# Side-chain chemistry at the interface of a minibinder with ephrin-B1

The site considered here on ephrin-B1, from jawed vertebrates, poses a mixed chemical problem. It consists mostly of loops, where leucines, prolines and aromatic rings lie among charged side chains of both signs. A binder has to cover the nonpolar surface while accommodating the charges and exposed backbone beside it.

Target sequence: MAGSCSNWKYYLWFLTVLCRSLLPVAKTLESVVWNSQNPKFQYGKGLVMYPEIGDKLDIICPKADMGRPYEFYKLYLVKKEQADQCSTVMDPNVLVNCNKPEKDIKFTIKFQEFSPNYMGLEFKKNVNYYITSTSNGTLEGLENREGGVCNTLSMKIVMKVGQGK

Starting minibinder, 83 residues: SRLLRRQLVAQSIVAKLYYKFTKEKGYTVEKITAFLYEDGGISITIYYIDKNGDDMVYAAEYYFGPDDDNNAKLKSENPQKRN

In silico complex, binder last:
């Protein structure tokens, strides 16, 4: 149809409005390897981080390593009370199952307010979110719903969204 | 000026999507958010109402090749009903 020039003027007007505000640059946060040797899990505190809306975070399952046994974990998104008690007995959302030592397994969190996937995670500014595992690192303890590395090693992530310095 | 070139490409993609949704599909666009990532990713999210009156979210991911700041490739896209 006619109006190609008219459509281009509409595009230019729209681009002019958008170009007055540069797109925010989001961060790909430093990845977190979920293993018992990760020093970022601080005793009594876990790993505290301050993501902004738009940021991405990779949580990486442990890989088989020479001289060390593979560590087995189920990771859950939990509420504050569950993280404090190290209990996942309520049907929490399983984020990733670290149970295949021969495979590269990671889970990417996009800190977005609305997920494009029906079952996707949604995050709100000024709300805290918690990830932990009650697994004990062994295959036999993979399905534990109490204690585990959450308790013994403070392996938990506290995500304080939009609360950075 | 890599950042500036990437900004212009990303904004052009957003503008083309806005035009497609509003003029070609007849949707009501409520909000667009978009982010550039330091590693060369572009994340675009469009909140819209389709012709059935449903609240929808469209997400698209693009990325720049390692040596091409003028073209971003579509990596994924997914429209989804909210709730």

Every structure described here is a computed model, and every verdict on binding is a prediction drawn from such models, not a measurement.

In the starting design, the binder's first helix lies along the target's N-terminal segment, and its first strand pairs with the backbone of target Pro24 and Ala26. Its other strands face the target between Lys110 and Pro116. Each step edits the running best and is judged against it.

## 1. Leucine 3 and glutamine 7 to phenylalanine

Changing leucine 3 and glutamine 7 to phenylalanine, both in the first helix, is predicted to leave binding about the same. Phe3 rests on target Val25, which the leucine only grazes. Phe7 keeps the contact with target Leu23 but gives up the glutamine's hydrogen bond to that residue's backbone and its contact with Leu22. The pose shifts, and gains and losses may cancel. The starting design remains the running best.

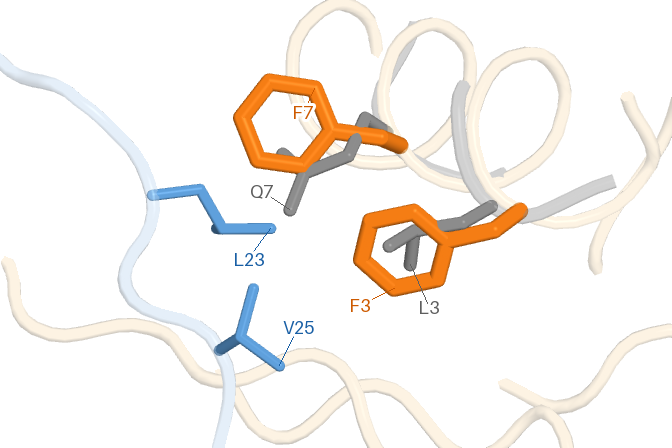
Leucine 3 and glutamine 7 to phenylalanine near target Leu23 and Val25, with the old binder laid onto the new pose, old side chains gray, new ones orange and target residues blue. Throughout, dashed lines are the polar contacts of just the one model drawn; only those that persist from model to model count as bonds in the text.

## 2. Alanine 15 to leucine

Alanine 15 to leucine, further along the helix, is predicted to be harmless but no help. The alanine touches target Phe14, whereas the leucine finds no steady partner, and binder Tyr19 loses contact with target Tyr10. These helix contacts seem to contribute little. The edit is not kept.

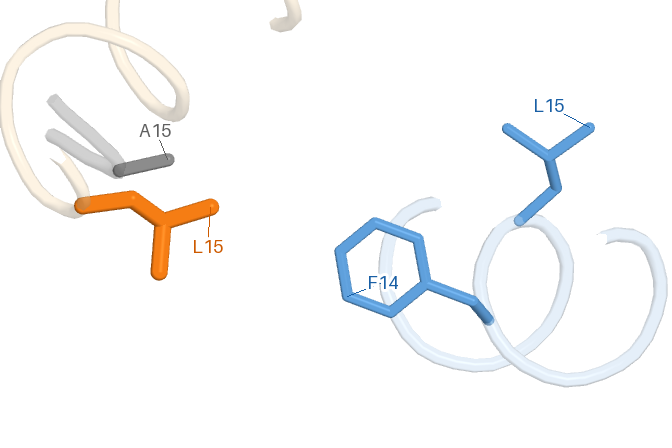
Alanine 15 to leucine, with target Phe14 and Leu15.

## 3. Tyrosine 37 to arginine and alanine 59 to glutamate

Together, tyrosine 37 to arginine in the first strand and alanine 59 to glutamate in the third are predicted to weaken binding severely. Beforehand, Tyr37 lies against target Ala26, Gly54 and Lys56 and hydrogen-bonds to the Gly54 backbone, while Ala59 meets target Pro116. The variant cannot be placed on the target with confidence. Arginine may be repelled by Lys56, and glutamate may be costly to bury against a proline, but the two effects cannot be separated. Both edits are discarded.

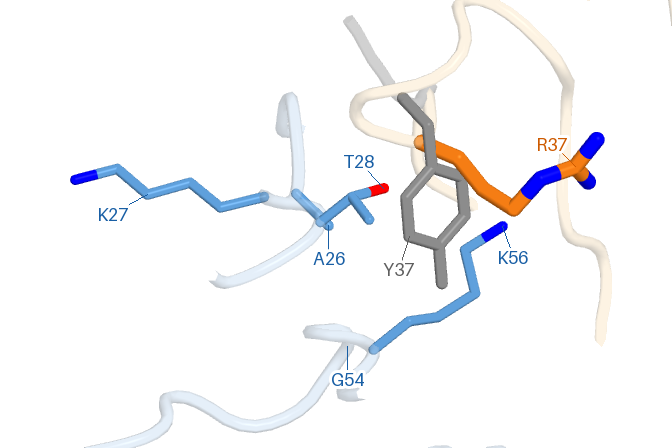
Tyrosine 37 to arginine, laid onto the earlier pose, with target Ala26, Lys27, Thr28, Gly54 and Lys56.

## 4. Phenylalanine 35 to tyrosine

Predicted binding is essentially unchanged by phenylalanine 35 to tyrosine in the first strand. Either ring sits against target Pro24, Ala26, Ile53 and Gly54, and the hydroxyl finds no hydrogen-bond partner on the target. A backbone hydrogen bond appears between binder Glu38 and target Ala26, without evident benefit. Phenylalanine stays.

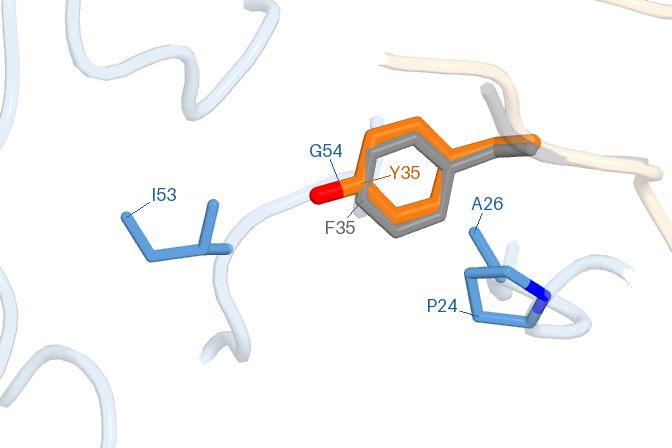
Phenylalanine 35 to tyrosine, with target Pro24, Ala26, Ile53 and Gly54.

## 5. Serine 76 to asparagine and asparagine 78 to leucine

Serine 76 to asparagine and asparagine 78 to leucine, both in the fourth strand, are predicted to strengthen binding. The serine has no lasting contact, but Asn76 reaches target Pro116 and Asn117 and hydrogen-bonds to the latter. Leu78 trades a hydrogen bond to the Pro116 backbone for nonpolar contact with that proline. Elsewhere, binder Tyr37 leaves target Gly54 and meets Lys110, binder Tyr63 hydrogen-bonds to that lysine, and binder Ala59 gains target Phe114.

Fuller coverage of this loop plausibly explains the gain, though neither edit can be credited alone. Both enter the running best.

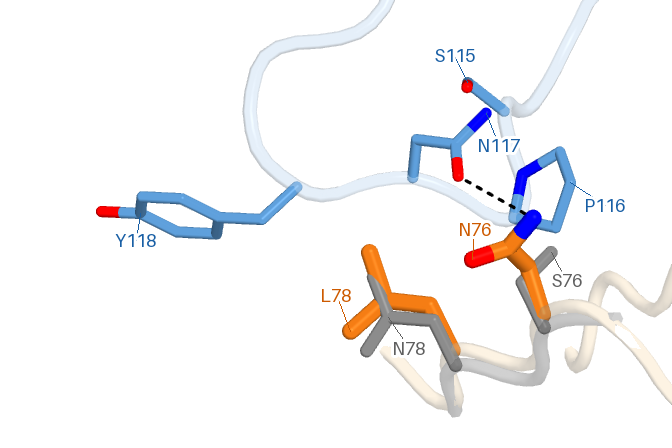
Serine 76 to asparagine and asparagine 78 to leucine, with the old binder laid onto the new pose beside target Ser115, Pro116, Asn117 and Tyr118.

## 6. Glutamate 61 to aspartate and asparagine 76 to glutamate

The pairing of glutamate 61 to aspartate, in the third strand, with asparagine 76 to glutamate is predicted to be harmful. Asp61 preserves the salt bridge to target Lys110 but no longer touches Pro116. Glu76 holds none of the asparagine's contacts with target Pro116 and Asn117, perhaps because a longer, charged side chain prefers solvent. The pose shifts, and the contacts just gained by binder Tyr37, Ala59 and Tyr63 disappear. Neither edit is retained.

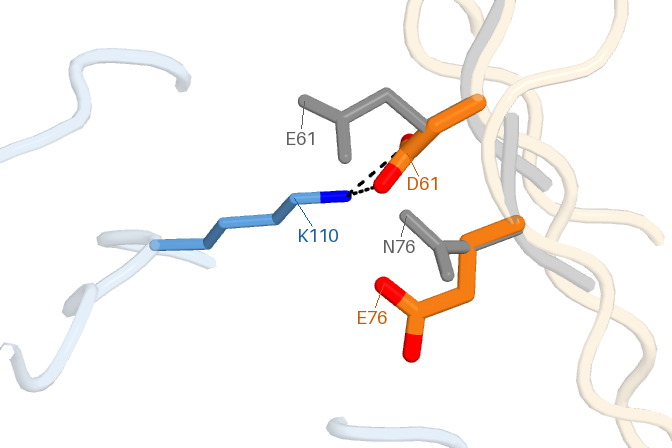
Glutamate 61 to aspartate and asparagine 76 to glutamate, with the old binder laid onto the new pose and target Lys110 drawn.

## 7. Glutamine 11 to tryptophan

Glutamine 11 to tryptophan, in the first helix, is predicted to make little difference to binding. In the running best, the glutamine touches target Val17 and Leu18. Tryptophan keeps both, adds Ser21 and Leu23, and hydrogen-bonds to the Ser21 backbone. The contacts do not explain why this broader footprint brings no gain. The running best stands.

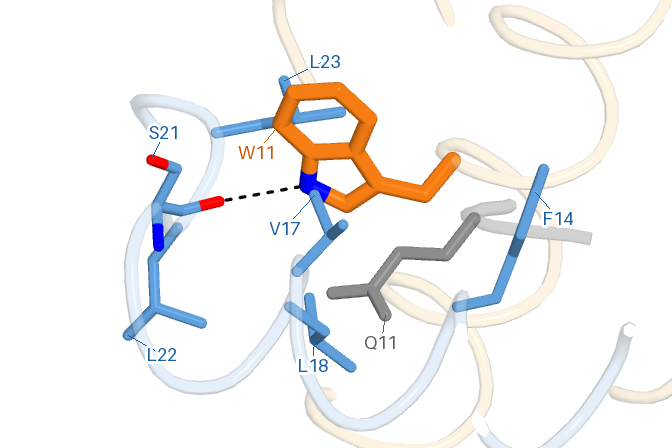
Glutamine 11 to tryptophan, with target Phe14, Val17, Leu18, Ser21, Leu22 and Leu23.

## 8. Alanine 60 to serine

In the third strand, alanine 60 to serine is predicted to be neutral. Both residues merely brush target Pro116. Since neighbours in a strand point opposite ways, and binder positions 59 and 61 face the target, this side chain probably points away. Alanine is retained.

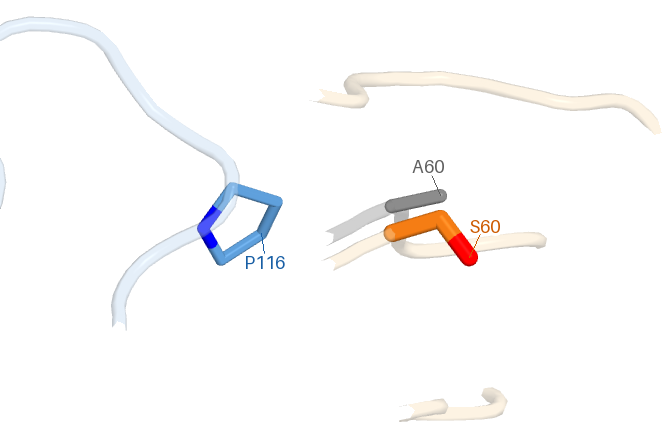
Alanine 60 to serine, with target Pro116.

## 9. Serine 12 to leucine and leucine 78 to asparagine

No real change in binding is predicted for serine 12 to leucine, in the first helix, combined with leucine 78 to asparagine. Leu12 loses the serine's faint contact with target Phe14. The restored Asn78 still lies on target Pro116 and hydrogen-bonds to the Ser115 backbone. This suggests that position 78 accepts an amide as well as a leucine, and that Asn76 matters to the gain in step 5, although the edit at 12 clouds the comparison. Neither edit is carried forward.

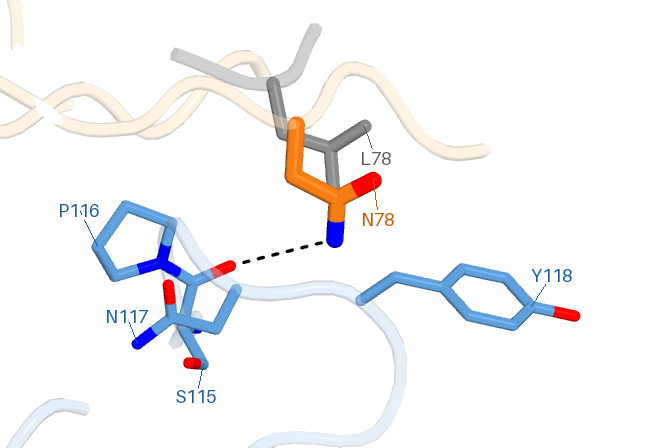
Leucine 78 to asparagine, with target Ser115, Pro116, Asn117 and Tyr118.

## 10. Phenylalanine 35 to tryptophan and glutamate 61 to phenylalanine

Phenylalanine 35 to tryptophan with glutamate 61 to phenylalanine is predicted neither to strengthen nor to weaken binding. Trp35 adds target Ile53 to the present contacts with Pro24, Ala26 and Gly54. Phe61 lies against target Lys110 and Pro116, but the salt bridge is gone, as is the hydrogen bond from binder Tyr63. Contact with the lysine's hydrocarbon stem may substitute for charge pairing, or the tryptophan may offset a loss. The running best is unchanged.

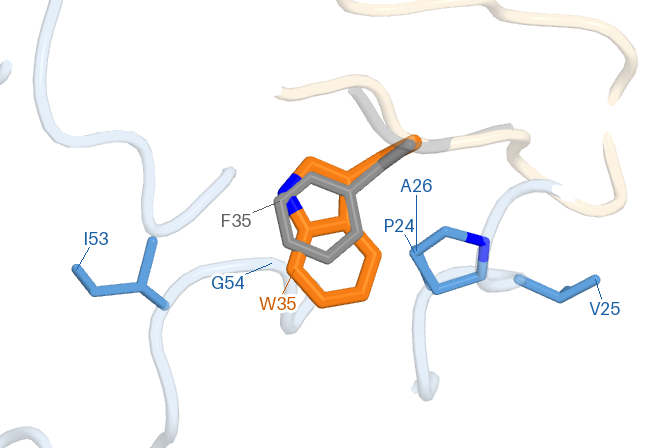
Phenylalanine 35 to tryptophan, with target Pro24, Val25, Ala26, Ile53 and Gly54.

## 11. Glutamine 80 to arginine

Glutamine 80 to arginine, in the fourth strand, is predicted to be helpful. The glutamine only skims target Phe114, Ser115 and Glu122. Arginine settles against the Phe114 ring and forms a salt bridge with Glu122. Its length and positive charge appear well matched to an aromatic ring with an acid nearby. Arg80 joins the running best.

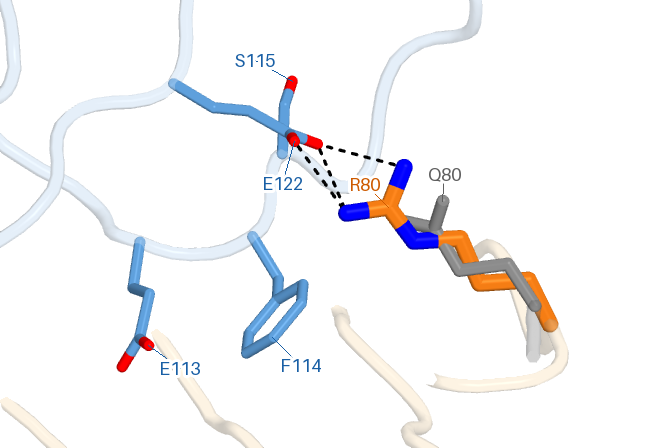
Glutamine 80 to arginine, with target Glu113, Phe114, Ser115 and Glu122.

## 12. Glutamate 61 to aspartate

Made alone, glutamate 61 to aspartate is predicted to be harmless. The shorter acid keeps both the salt bridge to target Lys110 and the contact with Pro116, and binder Tyr37 regains its hydrogen bond to the target's Gly54 backbone. This points to Glu76 as the likelier cause of the loss in step 6, although Arg80 is now also present. With nothing gained, glutamate stays at 61.

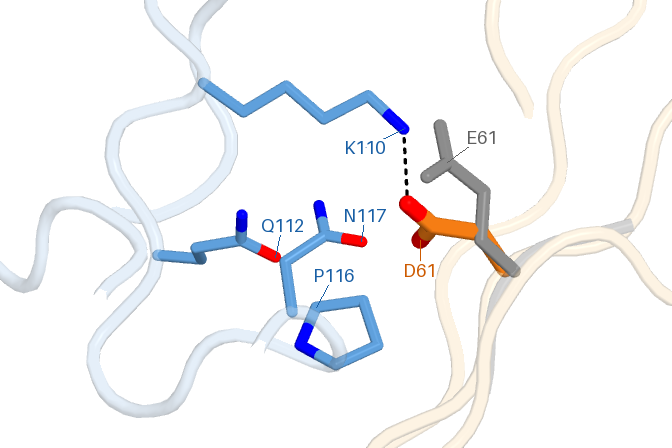
Glutamate 61 to aspartate, with target Lys110, Gln112, Pro116 and Asn117.

## 13. Leucine 78 to alanine

Shortening leucine 78 to alanine is predicted to weaken binding. Both residues touch target Pro116, so the contacts alone do not account for the loss. A methyl group presumably covers less of the proline than either leucine or the similarly sized asparagine tolerated in step 9. Leucine is kept.

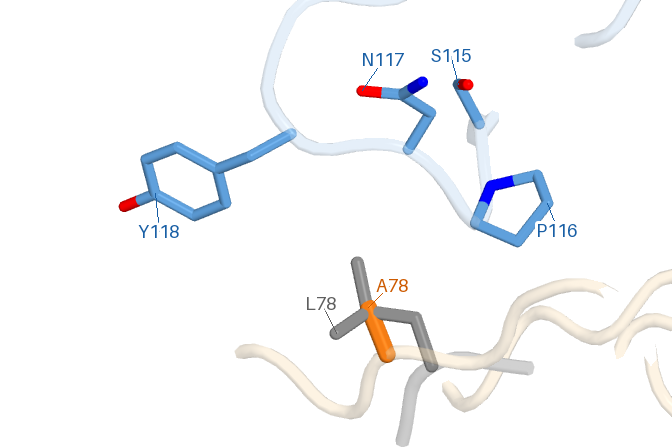
Leucine 78 to alanine, with target Ser115, Pro116, Asn117 and Tyr118.

## 14. Tyrosine 63 to tryptophan

Tyrosine 63 to tryptophan, in the third strand, leaves predicted binding about where it is. The tyrosine hydrogen-bonds to target Lys110, whereas tryptophan makes no consistent contact. That bond seems dispensable, possibly because binder Glu61 already pairs with the lysine. The edit is set aside.

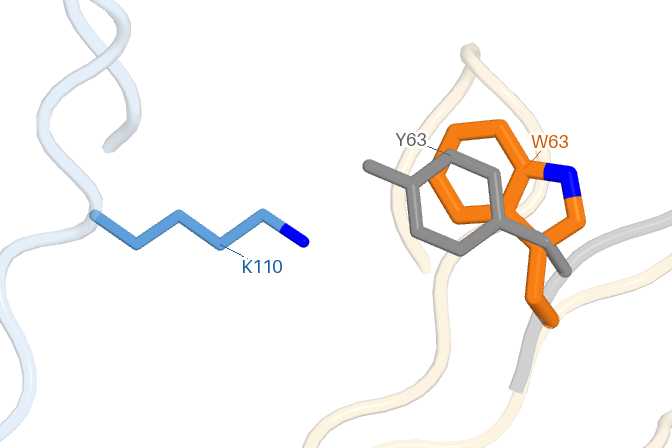
Tyrosine 63 to tryptophan, with target Lys110.

## 15. Phenylalanine 35 to leucine

Phenylalanine 35 to leucine is predicted to strengthen binding. In the running best, the ring touches target Pro24 and Gly54, and leucine reaches Ala26 as well. Binder Gln11 loses contact with target Cys19, and binder Tyr47 its hydrogen bond to target Glu113. The aromatic residues also reach Ala26 in earlier models, so that contact is an incomplete explanation. A smaller, branched side chain may simply fit better beside the paired backbones. Leu35 is carried forward.

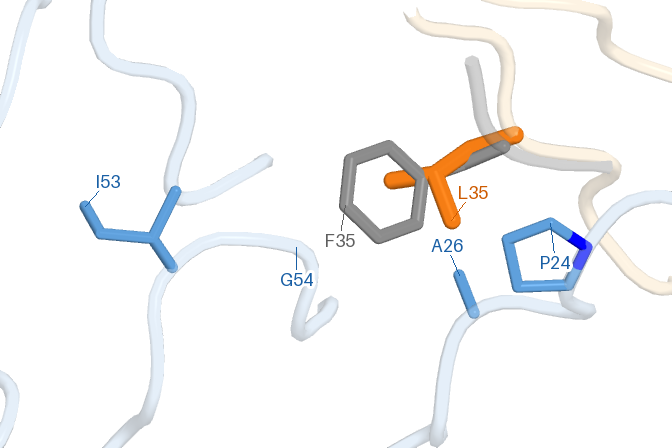
Phenylalanine 35 to leucine, with target Pro24, Ala26, Ile53 and Gly54.

## 16. Leucine 36 to isoleucine

Leucine 36 to isoleucine, in the first strand, is predicted to have no appreciable effect on binding. Side-chain contact moves from target Val25 to Leu23, while the backbone hydrogen bonds to Pro24 and Ala26 persist. The backbone pairing probably matters more than the choice of isomer. The edit is not adopted.

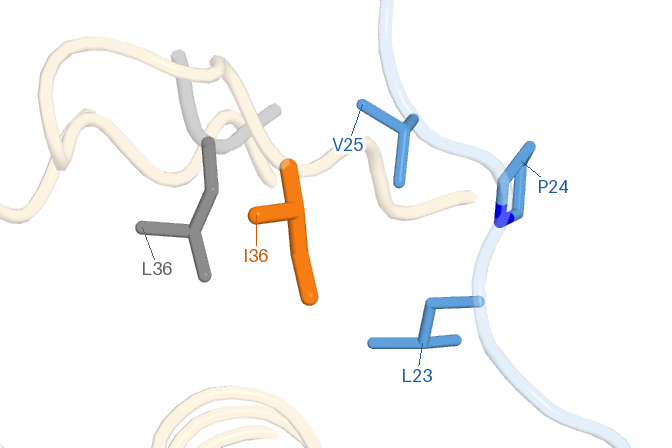
Leucine 36 to isoleucine, with target Leu23, Pro24 and Val25.

## The resulting design and what the target favors

The best design overall comes from step 15 and carries Leu35, Asn76, Leu78 and Arg80. It is predicted to bind far better than the starting design, and its interface is modelled with confidence.

Final sequence: SRLLRRQLVAQSIVAKLYYKFTKEKGYTVEKITALLYEDGGISITIYYIDKNGDDMVYAAEYYFGPDDDNNAKLKNELPRKRN

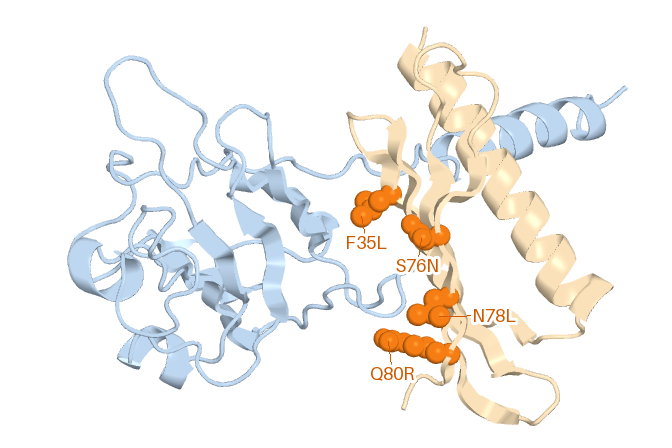
The whole final complex, with the target pale blue, the binder pale orange and side chains that differ from the start as orange spheres.

The predictions favor a binder that holds two regions of ephrin-B1. At the first, binder position 36 pairs its backbone with target Pro24 and Ala26, with leucine or isoleucine as its side chain. Position 35 does better with leucine than with an aromatic ring, and binder Tyr37 spans target Ala26, Lys56 and Lys110. Beside it, binder Asp39 forms a salt bridge with Lys56.

At the second, the target loop from Phe114 to Asn117, binder Tyr47, Val57 and Ala59 supply nonpolar contact. The predictions favor asparagine at 76 to hydrogen-bond with target Asn117, a medium-sized residue at 78 over Pro116, and arginine at 80 to meet Phe114 and Glu122. Either acid at binder position 61 pairs with target Lys110, though that charge may not be essential.

The changes to avoid are alanine at 78, probably glutamate at 76, and the combination of arginine at 37 with glutamate at 59. The larger hydrophobic residues tried along the first helix bring no predicted gain, even where they add contacts.